Interviewer: The starting design is a nanobody against the epsilon subunit of bacterial F0F1 ATP synthase.

The target sequence is: MSHAKAANLHLTFSTPAGSVFDDRVEAVFCKALDGHMALYKGHAPLLSVLSKGLLRLMLPGKDEPVIYETHEGILSVRPHKVKIFSTHAVLFDEDTVTDPHPSTYVW

The nanobody starts as: QVQLQESGGGLVQAGGSLRLSCAASGGIDDRYVMAWFRQAPGKAREFAAGILLKFSFTDYEDSVKGRFTISRDNAKNTMYLQMNSLKPEDTAVYYCAAVLLRGSIRMLDEGSYAYWGKGTQVTVSS

How does it sit?

Designer: Every structure and binding effect here is computed, not measured. Residues are numbered sequentially along each chain, with no antibody scheme.

The nanobody's CDR3 runs along a target strand, where the backbones of its Gly103 and Ile105 hydrogen-bond to the target's Val49 and Leu47. In CDR2, Leu52, Phe55 and Phe57 cover a hydrophobic patch around the target's Ile74, while Asp59 forms salt bridges with the target's Arg78 and Lys83. Each candidate carries swaps made on the parent, the best design so far.

Interviewer: What does D59R+S104G do?

Designer: The predicted effect is strongly negative, with no reliable pose. The CDR2 swap puts a positive charge where Asp59 pairs with the target's Arg78 and Lys83. The CDR3 swap removes a serine that hydrogen-bonds to the target's Asp34 and touches Leu46 and Ser48. Charge repulsion and a looser loop are both plausible, but this candidate cannot separate them.

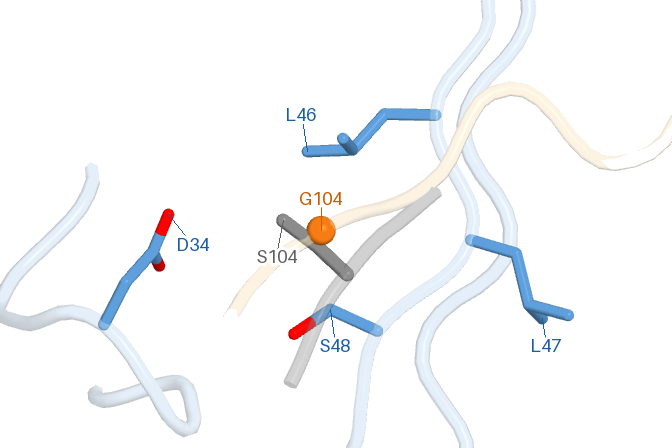
S104G is shown near the target's Asp34, Leu46, Leu47 and Ser48, with the old side chain gray, the new one orange and target residues blue. Dashes in these pictures mark polar contacts in a single prediction; only those that persist from model to model count as bonds in the text.

Interviewer: What about M107Y, in CDR3?

Designer: Its predicted effect is positive. Methionine touches only the target's Leu47, whereas tyrosine lies against Leu46 as well and hydrogen-bonds to Arg78. The binder's Val33 and Leu101 also reach Leu47, though the Ile105 side chain loses touch with it. A ring with a polar tip seems to suit this junction of hydrophobic and charged surface. This becomes the parent.

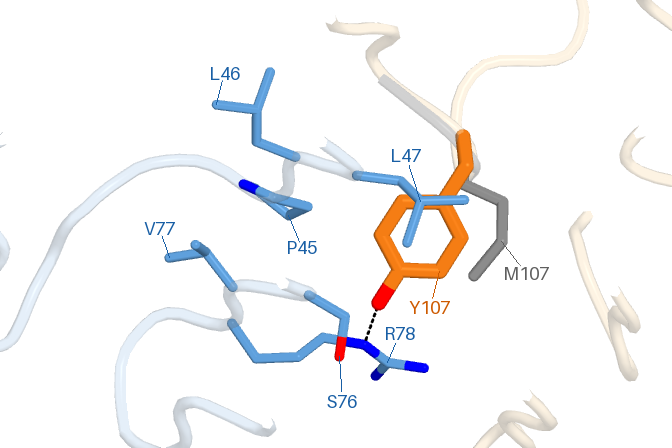
M107Y is shown with the target's Leu46, Leu47 and Arg78.

Interviewer: And L108N, next door?

Designer: That has a large negative predicted effect, and the binder has no dependable placement. Leu108 rests against the target's Pro45 and Arg78. Asparagine is shorter and polar, so it probably cannot replace that nonpolar contact.

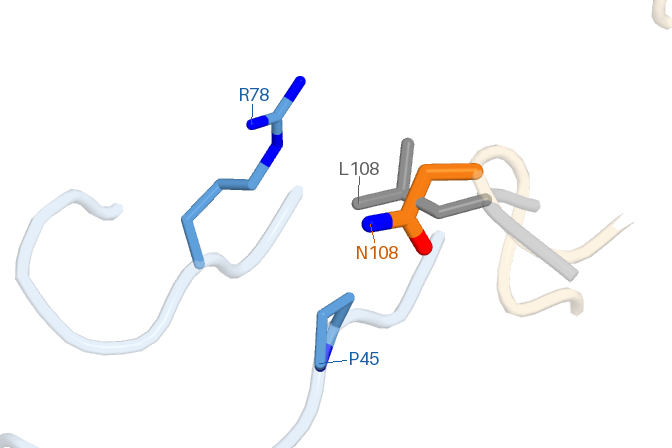
L108N is overlaid on the parent's pose beside the target's Pro45 and Arg78.

Interviewer: How does I105Q fare?

Designer: The predicted effect is negative. This CDR3 position keeps its backbone hydrogen bond to the target's Leu47. Nearby, the binder's Ser104 loses contact with the target's Ser48, while Tyr107 gains a hydrogen bond to the target's Ser76. The contacts explain little, but isoleucine's hydrophobic bulk may help hold the loop in shape.

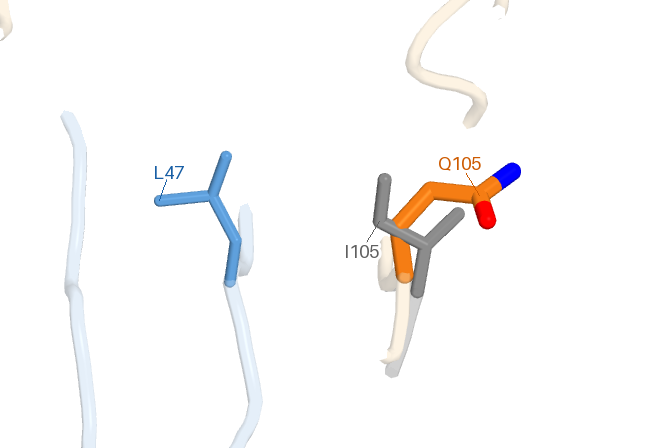
I105Q is shown beside the target's Leu47.

Interviewer: What happens with D59M?

Designer: The predicted effect is neutral, so the parent stays. Methionine gives up the salt bridges to the target's Arg78 and Lys83 and leans on Leu47 and Ser76 instead. The binder's Tyr60 and Tyr107 lose hydrogen bonds to Arg78, but Phe57 spreads onto the target's Leu75, Lys83 and Phe85. Extra packing may offset the lost polar contacts.

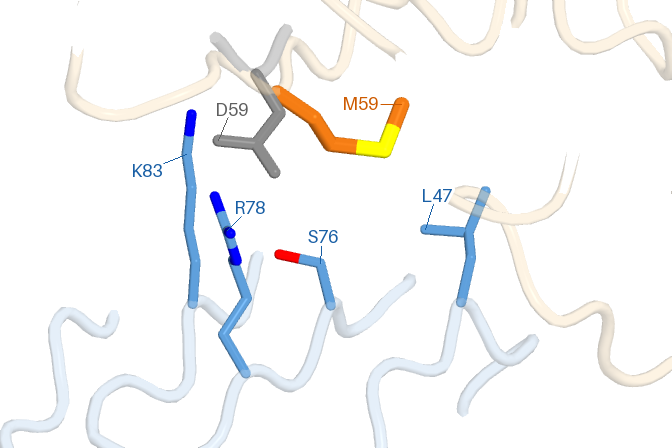
D59M is shown among the target's Leu47, Ser76, Arg78 and Lys83.

Interviewer: And F55L, in CDR2?

Designer: Predicted binding is about the same. Leucine keeps the target's Ile74 and Phe85 and adds Leu75, but lets go of Glu72, Gly73 and Thr87. The binder's Thr58 and Asp59 lose their bonds to the target's Lys83, with small packing gains elsewhere. Covering the hydrophobic center may matter more than having a ring. Phe55 stays.

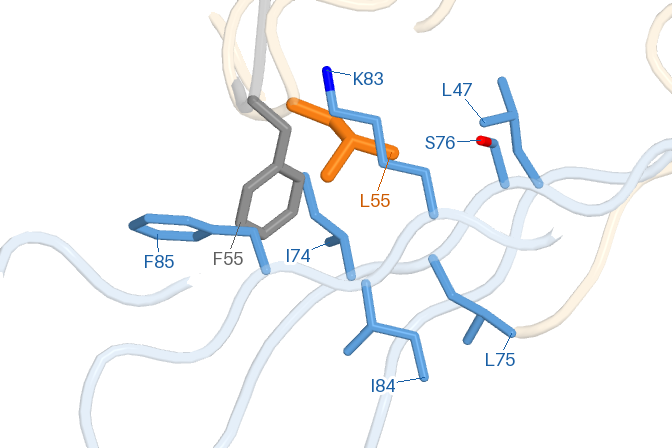
F55L is shown near the target's Ile74, Leu75 and Phe85, with the old binder overlaid on the new pose.

Interviewer: What does D59N give?

Designer: A neutral predicted effect. Asparagine has aspartate's shape without the charge, and it trades the salt bridges for a hydrogen bond to the target's Ser76. The binder's Phe57 again spreads out, while Tyr107 and Leu108 lose their hold on the target's Arg78. With both uncharged replacements tolerated, the negative charge looks dispensable. The parent keeps Asp59.

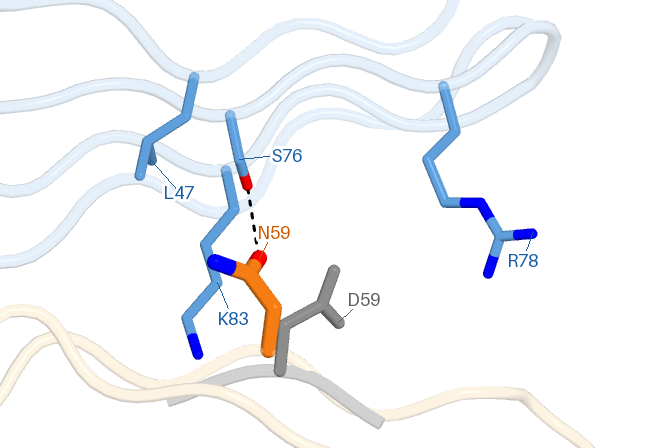
D59N is shown with the target's Ser76, Arg78 and Lys83.

Interviewer: How about R106I, in CDR3?

Designer: The predicted effect is sharply negative, and no trustworthy pose emerges. Arg106 only grazes the target's Pro45 and Leu46, so lost contacts don't explain it. Isoleucine branches close to the backbone and might disfavor the shape the loop takes here.

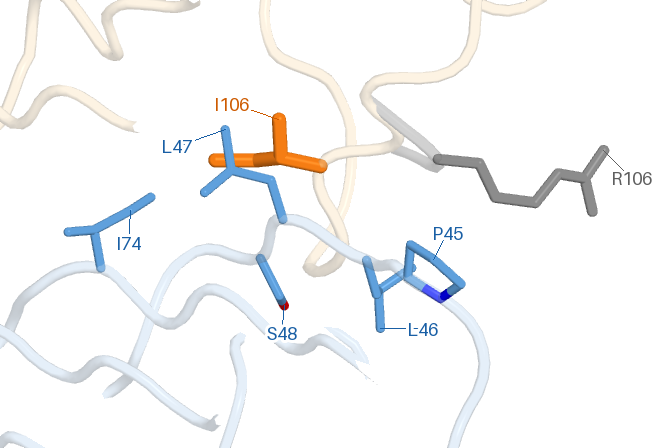
R106I is overlaid on the parent's pose near the target's Pro45, Leu46 and Leu47.

Interviewer: And R106P at the same position?

Designer: Here the predicted effect is positive, and this becomes the parent. Proline brushes the target's Pro45 and Leu46 as lightly as arginine does, so the contacts offer no explanation. Its ring restricts the backbone and may preset the loop for binding. A preference for a particular backbone shape would fit the isoleucine result too.

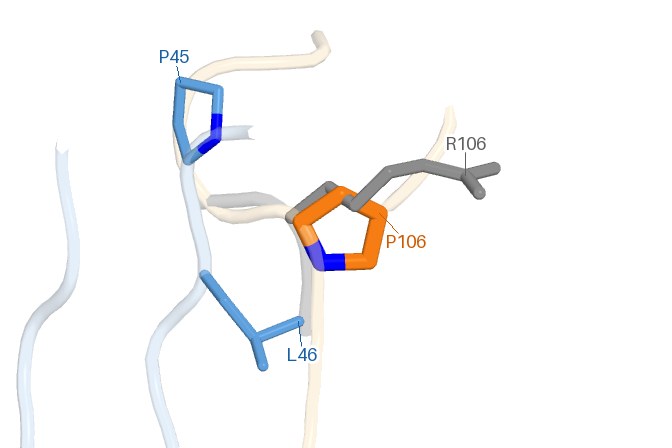
R106P is shown beside the target's Pro45 and Leu46.

Interviewer: What comes of V33A+I105N?

Designer: A large negative predicted effect, without a credible pose. Val33, in CDR1, touches the target's Leu47, and Ile105 bonds to that residue's backbone. Both swaps remove hydrophobic bulk around the same leucine, which may be the trouble, but neither can be blamed individually.

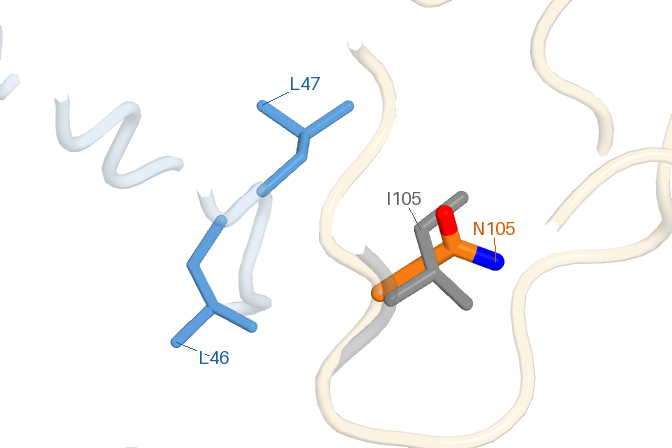
I105N is overlaid on the parent's pose by the target's Leu46 and Leu47.

Interviewer: And I105T alone?

Designer: Its predicted effect is strongly negative. The backbone bond to the target's Leu47 survives, and Tyr107 gains a hydrogen bond to the target's Ser76. However, the binder's Gly103 loses its backbone pairing with Val49, and Ser104 slips away from Ser48. Threonine is branched like isoleucine, so branching is not enough. Taken with glutamine, this suggests the loop needs a sizable nonpolar side chain here.

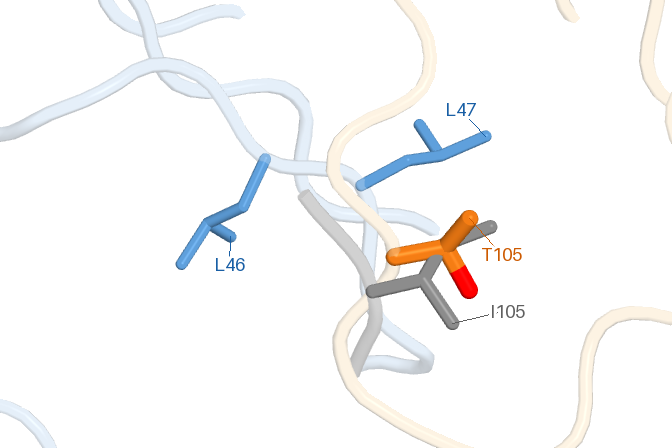
I105T is shown next to the target's Leu46 and Leu47.

Interviewer: What does S104L do?

Designer: The predicted effect is negative by a wide margin. Leucine still touches the target's Leu46 and Ser48, but serine's hydrogen bonds to Asp34 and Ser48 are gone. The binder's Gly103 also loses its pairing with Val49, and Leu101 leaves Leu47, despite added contacts at Phe57 and Tyr107. This spot probably suits a small polar residue that lets the backbones stay close.

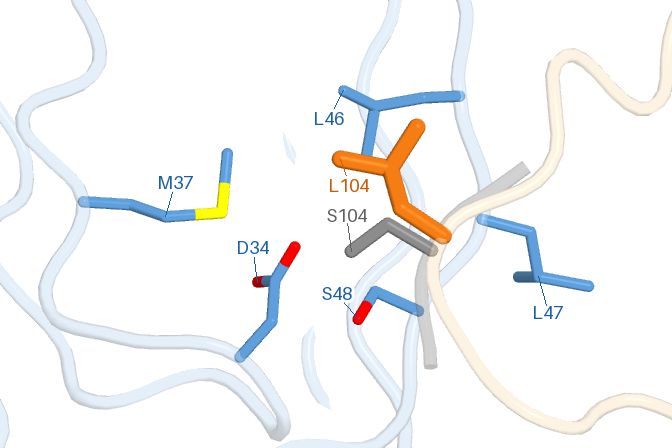
S104L is shown among the target's Asp34, Leu46 and Ser48.

Interviewer: How does Y107F compare?

Designer: The predicted effect is neutral. Removing the hydroxyl costs the hydrogen bond to the target's Arg78, but the ring stays against Pro45, Leu46 and Leu47 and now meets Ser76 and Arg78. That hydrogen bond appears optional. Tyrosine remains in the parent.

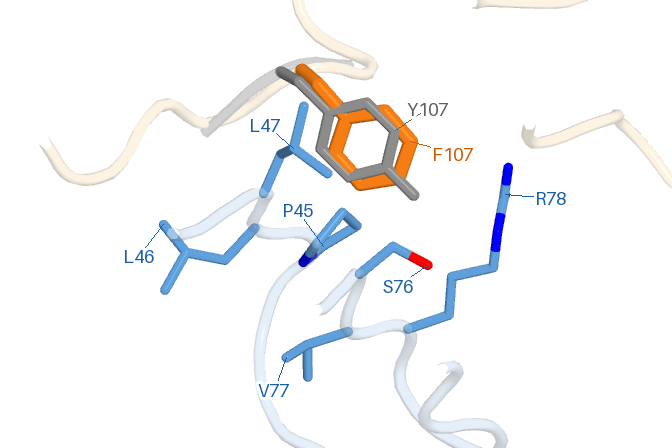
Y107F is shown with the target's Pro45, Leu46, Leu47, Ser76 and Arg78.

Interviewer: What about G103R, in CDR3?

Designer: It has a negative predicted effect. Glycine's backbone pairing with the target's Val49 disappears, and arginine only skims Leu33, Asp34, Leu47 and Ser48. No salt bridge forms with Asp34, although the charges are opposite. The long side chain seems to disturb the pairing for little return.

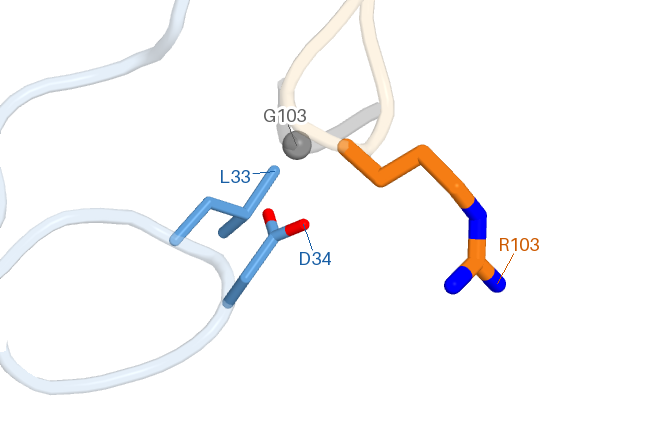
G103R is shown near the target's Leu33 and Asp34.

Interviewer: And G103N?

Designer: The predicted effect is negative here too. Asparagine keeps the backbone bond to the target's Val49 and adds contact with Asp34, so no lost contact accounts for it. Perhaps its polar amide is partly shielded from water without finding a hydrogen-bond partner.

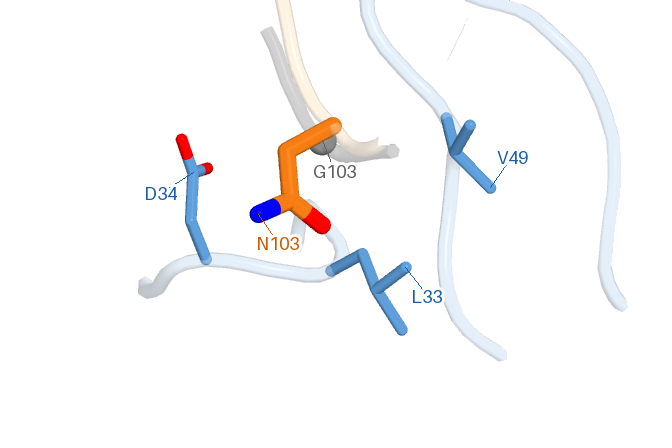
G103N is shown with the target's Leu33, Asp34 and Val49.

Interviewer: What is the result of L52V+G103F?

Designer: A positive predicted effect, making this the parent. In CDR2, Val52 keeps the target's Ile74 and adds Leu47. In CDR3, Phe103 lies against the target's Leu33 and Asp34 while keeping the Val49 backbone bond. The binder's Phe57 also extends to Leu75, Lys83 and Ile84.

The gain comes even though Ser104 loses its hydrogen bonds to the target's Asp34, and Asp59 its salt bridge to Lys83. Broader nonpolar contact is a plausible reason, but neither swap appears alone, so the credit belongs to the pair.

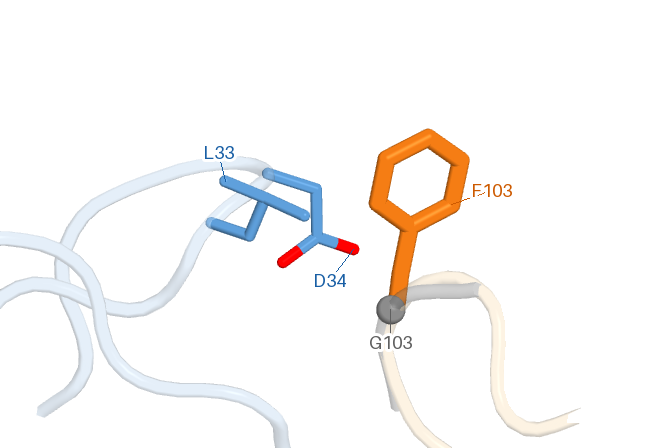
G103F is shown beside the target's Leu33 and Asp34.

Interviewer: What does Y107F do on this parent?

Designer: The predicted effect is again neutral, and tyrosine stays. The ring keeps the target's Pro45, Leu46, Leu47 and Ser76, and touches Arg78 instead of hydrogen-bonding to it. The binder's Asp59 picks up a hydrogen bond to Ser76. The hydroxyl looks dispensable in both settings.

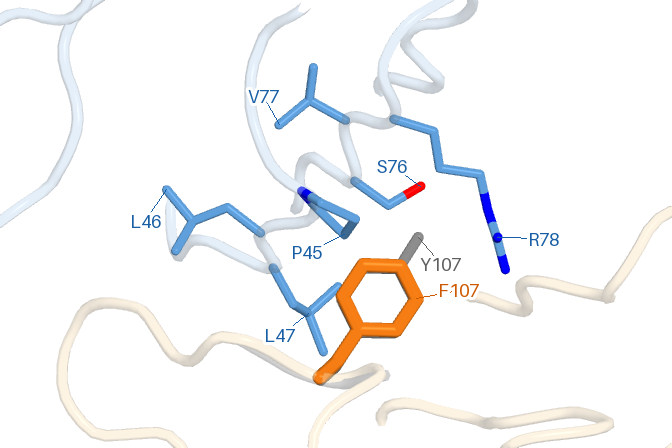
Y107F is shown amid the target's Pro45, Leu46, Leu47, Ser76 and Arg78.

Interviewer: And F57I, in CDR2?

Designer: For that swap the predicted effect is negative. Phe57 spans the target's Leu47, Ile74, Leu75, Ser76, Lys83, Ile84 and Phe85, while isoleucine retains only Ile74 and Phe85. Other contacts go too, including the salt bridge from the binder's Asp62 to the target's Lys81. Hydrophobicity alone seems insufficient where a broad, flat ring can reach across neighboring strands.

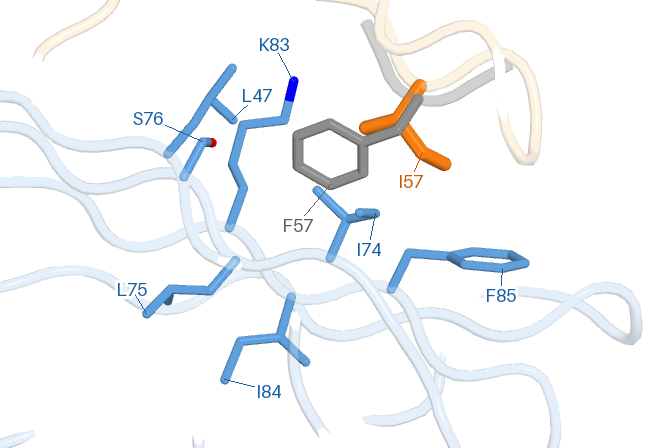
F57I is shown with the target's Leu47, Ile74, Ser76, Lys83 and Phe85.

Interviewer: How does Y107N fare?

Designer: Its predicted effect is neutral, so the parent stands. Asparagine keeps only the target's Leu47, giving up Pro45, Leu46, Ser76 and the Arg78 hydrogen bond. The binder's Asp59 gains a hydrogen bond to Ser76, but the contacts don't really explain the tolerance. Whatever tyrosine offers over methionine earlier, this parent does not appear to need a ring there.

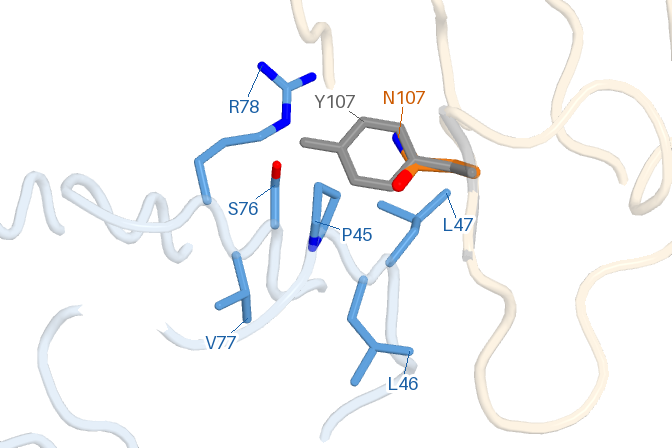
Y107N is shown near the target's Pro45, Leu46, Leu47, Ser76 and Arg78.

Interviewer: Which design comes out best overall?

Designer: The one carrying L52V+G103F+R106P+M107Y. Its predicted binding is far better than the starting design's, and its interface is modelled with confidence.

Its sequence is: QVQLQESGGGLVQAGGSLRLSCAASGGIDDRYVMAWFRQAPGKAREFAAGIVLKFSFTDYEDSVKGRFTISRDNAKNTMYLQMNSLKPEDTAVYYCAAVLLRFSIPYLDEGSYAYWGKGTQVTVSS

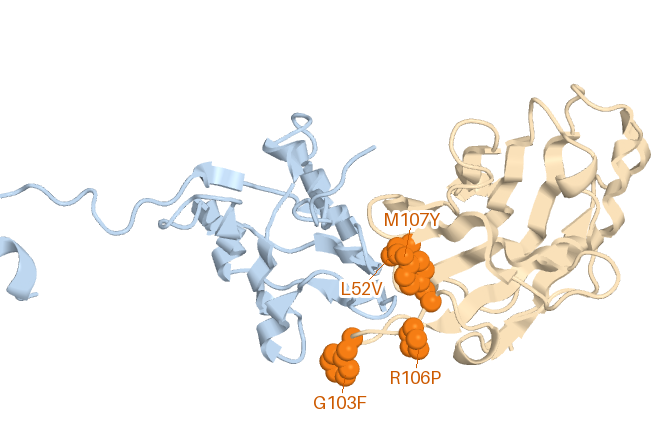
The final complex is shown with the target pale blue, the binder pale orange and the side chains that differ from the start as orange spheres.

Interviewer: So what does this target want from a binder?

Designer: The predictions favor a CDR3 that pairs its backbone with the target's Leu47 and Val49, together with hydrophobic cover over Leu47, Ile74 and Phe85. In the binder's CDR3, that means a small polar serine at 104, nonpolar isoleucine at 105, proline at 106 and leucine at 108. In CDR2, it means a broad aromatic ring at 57. Phenylalanine at 103 and valine at 52 are favored as a pair.

Other binder positions are more forgiving. Position 55 accepts leucine, and 59 can lose its charge. At 107, tyrosine improves on methionine, but phenylalanine and asparagine match it in later parents.

The predictions argue against polar replacements at 105 and 108, leucine at 104, isoleucine at 57 or 106, and arginine or asparagine at 103. A positive charge at 59, facing the target's Arg78 and Lys83, is suspect, though it appears only alongside another swap. Overall, they favor preserving the loop's backbone pairing and nonpolar fit over keeping any particular salt bridge.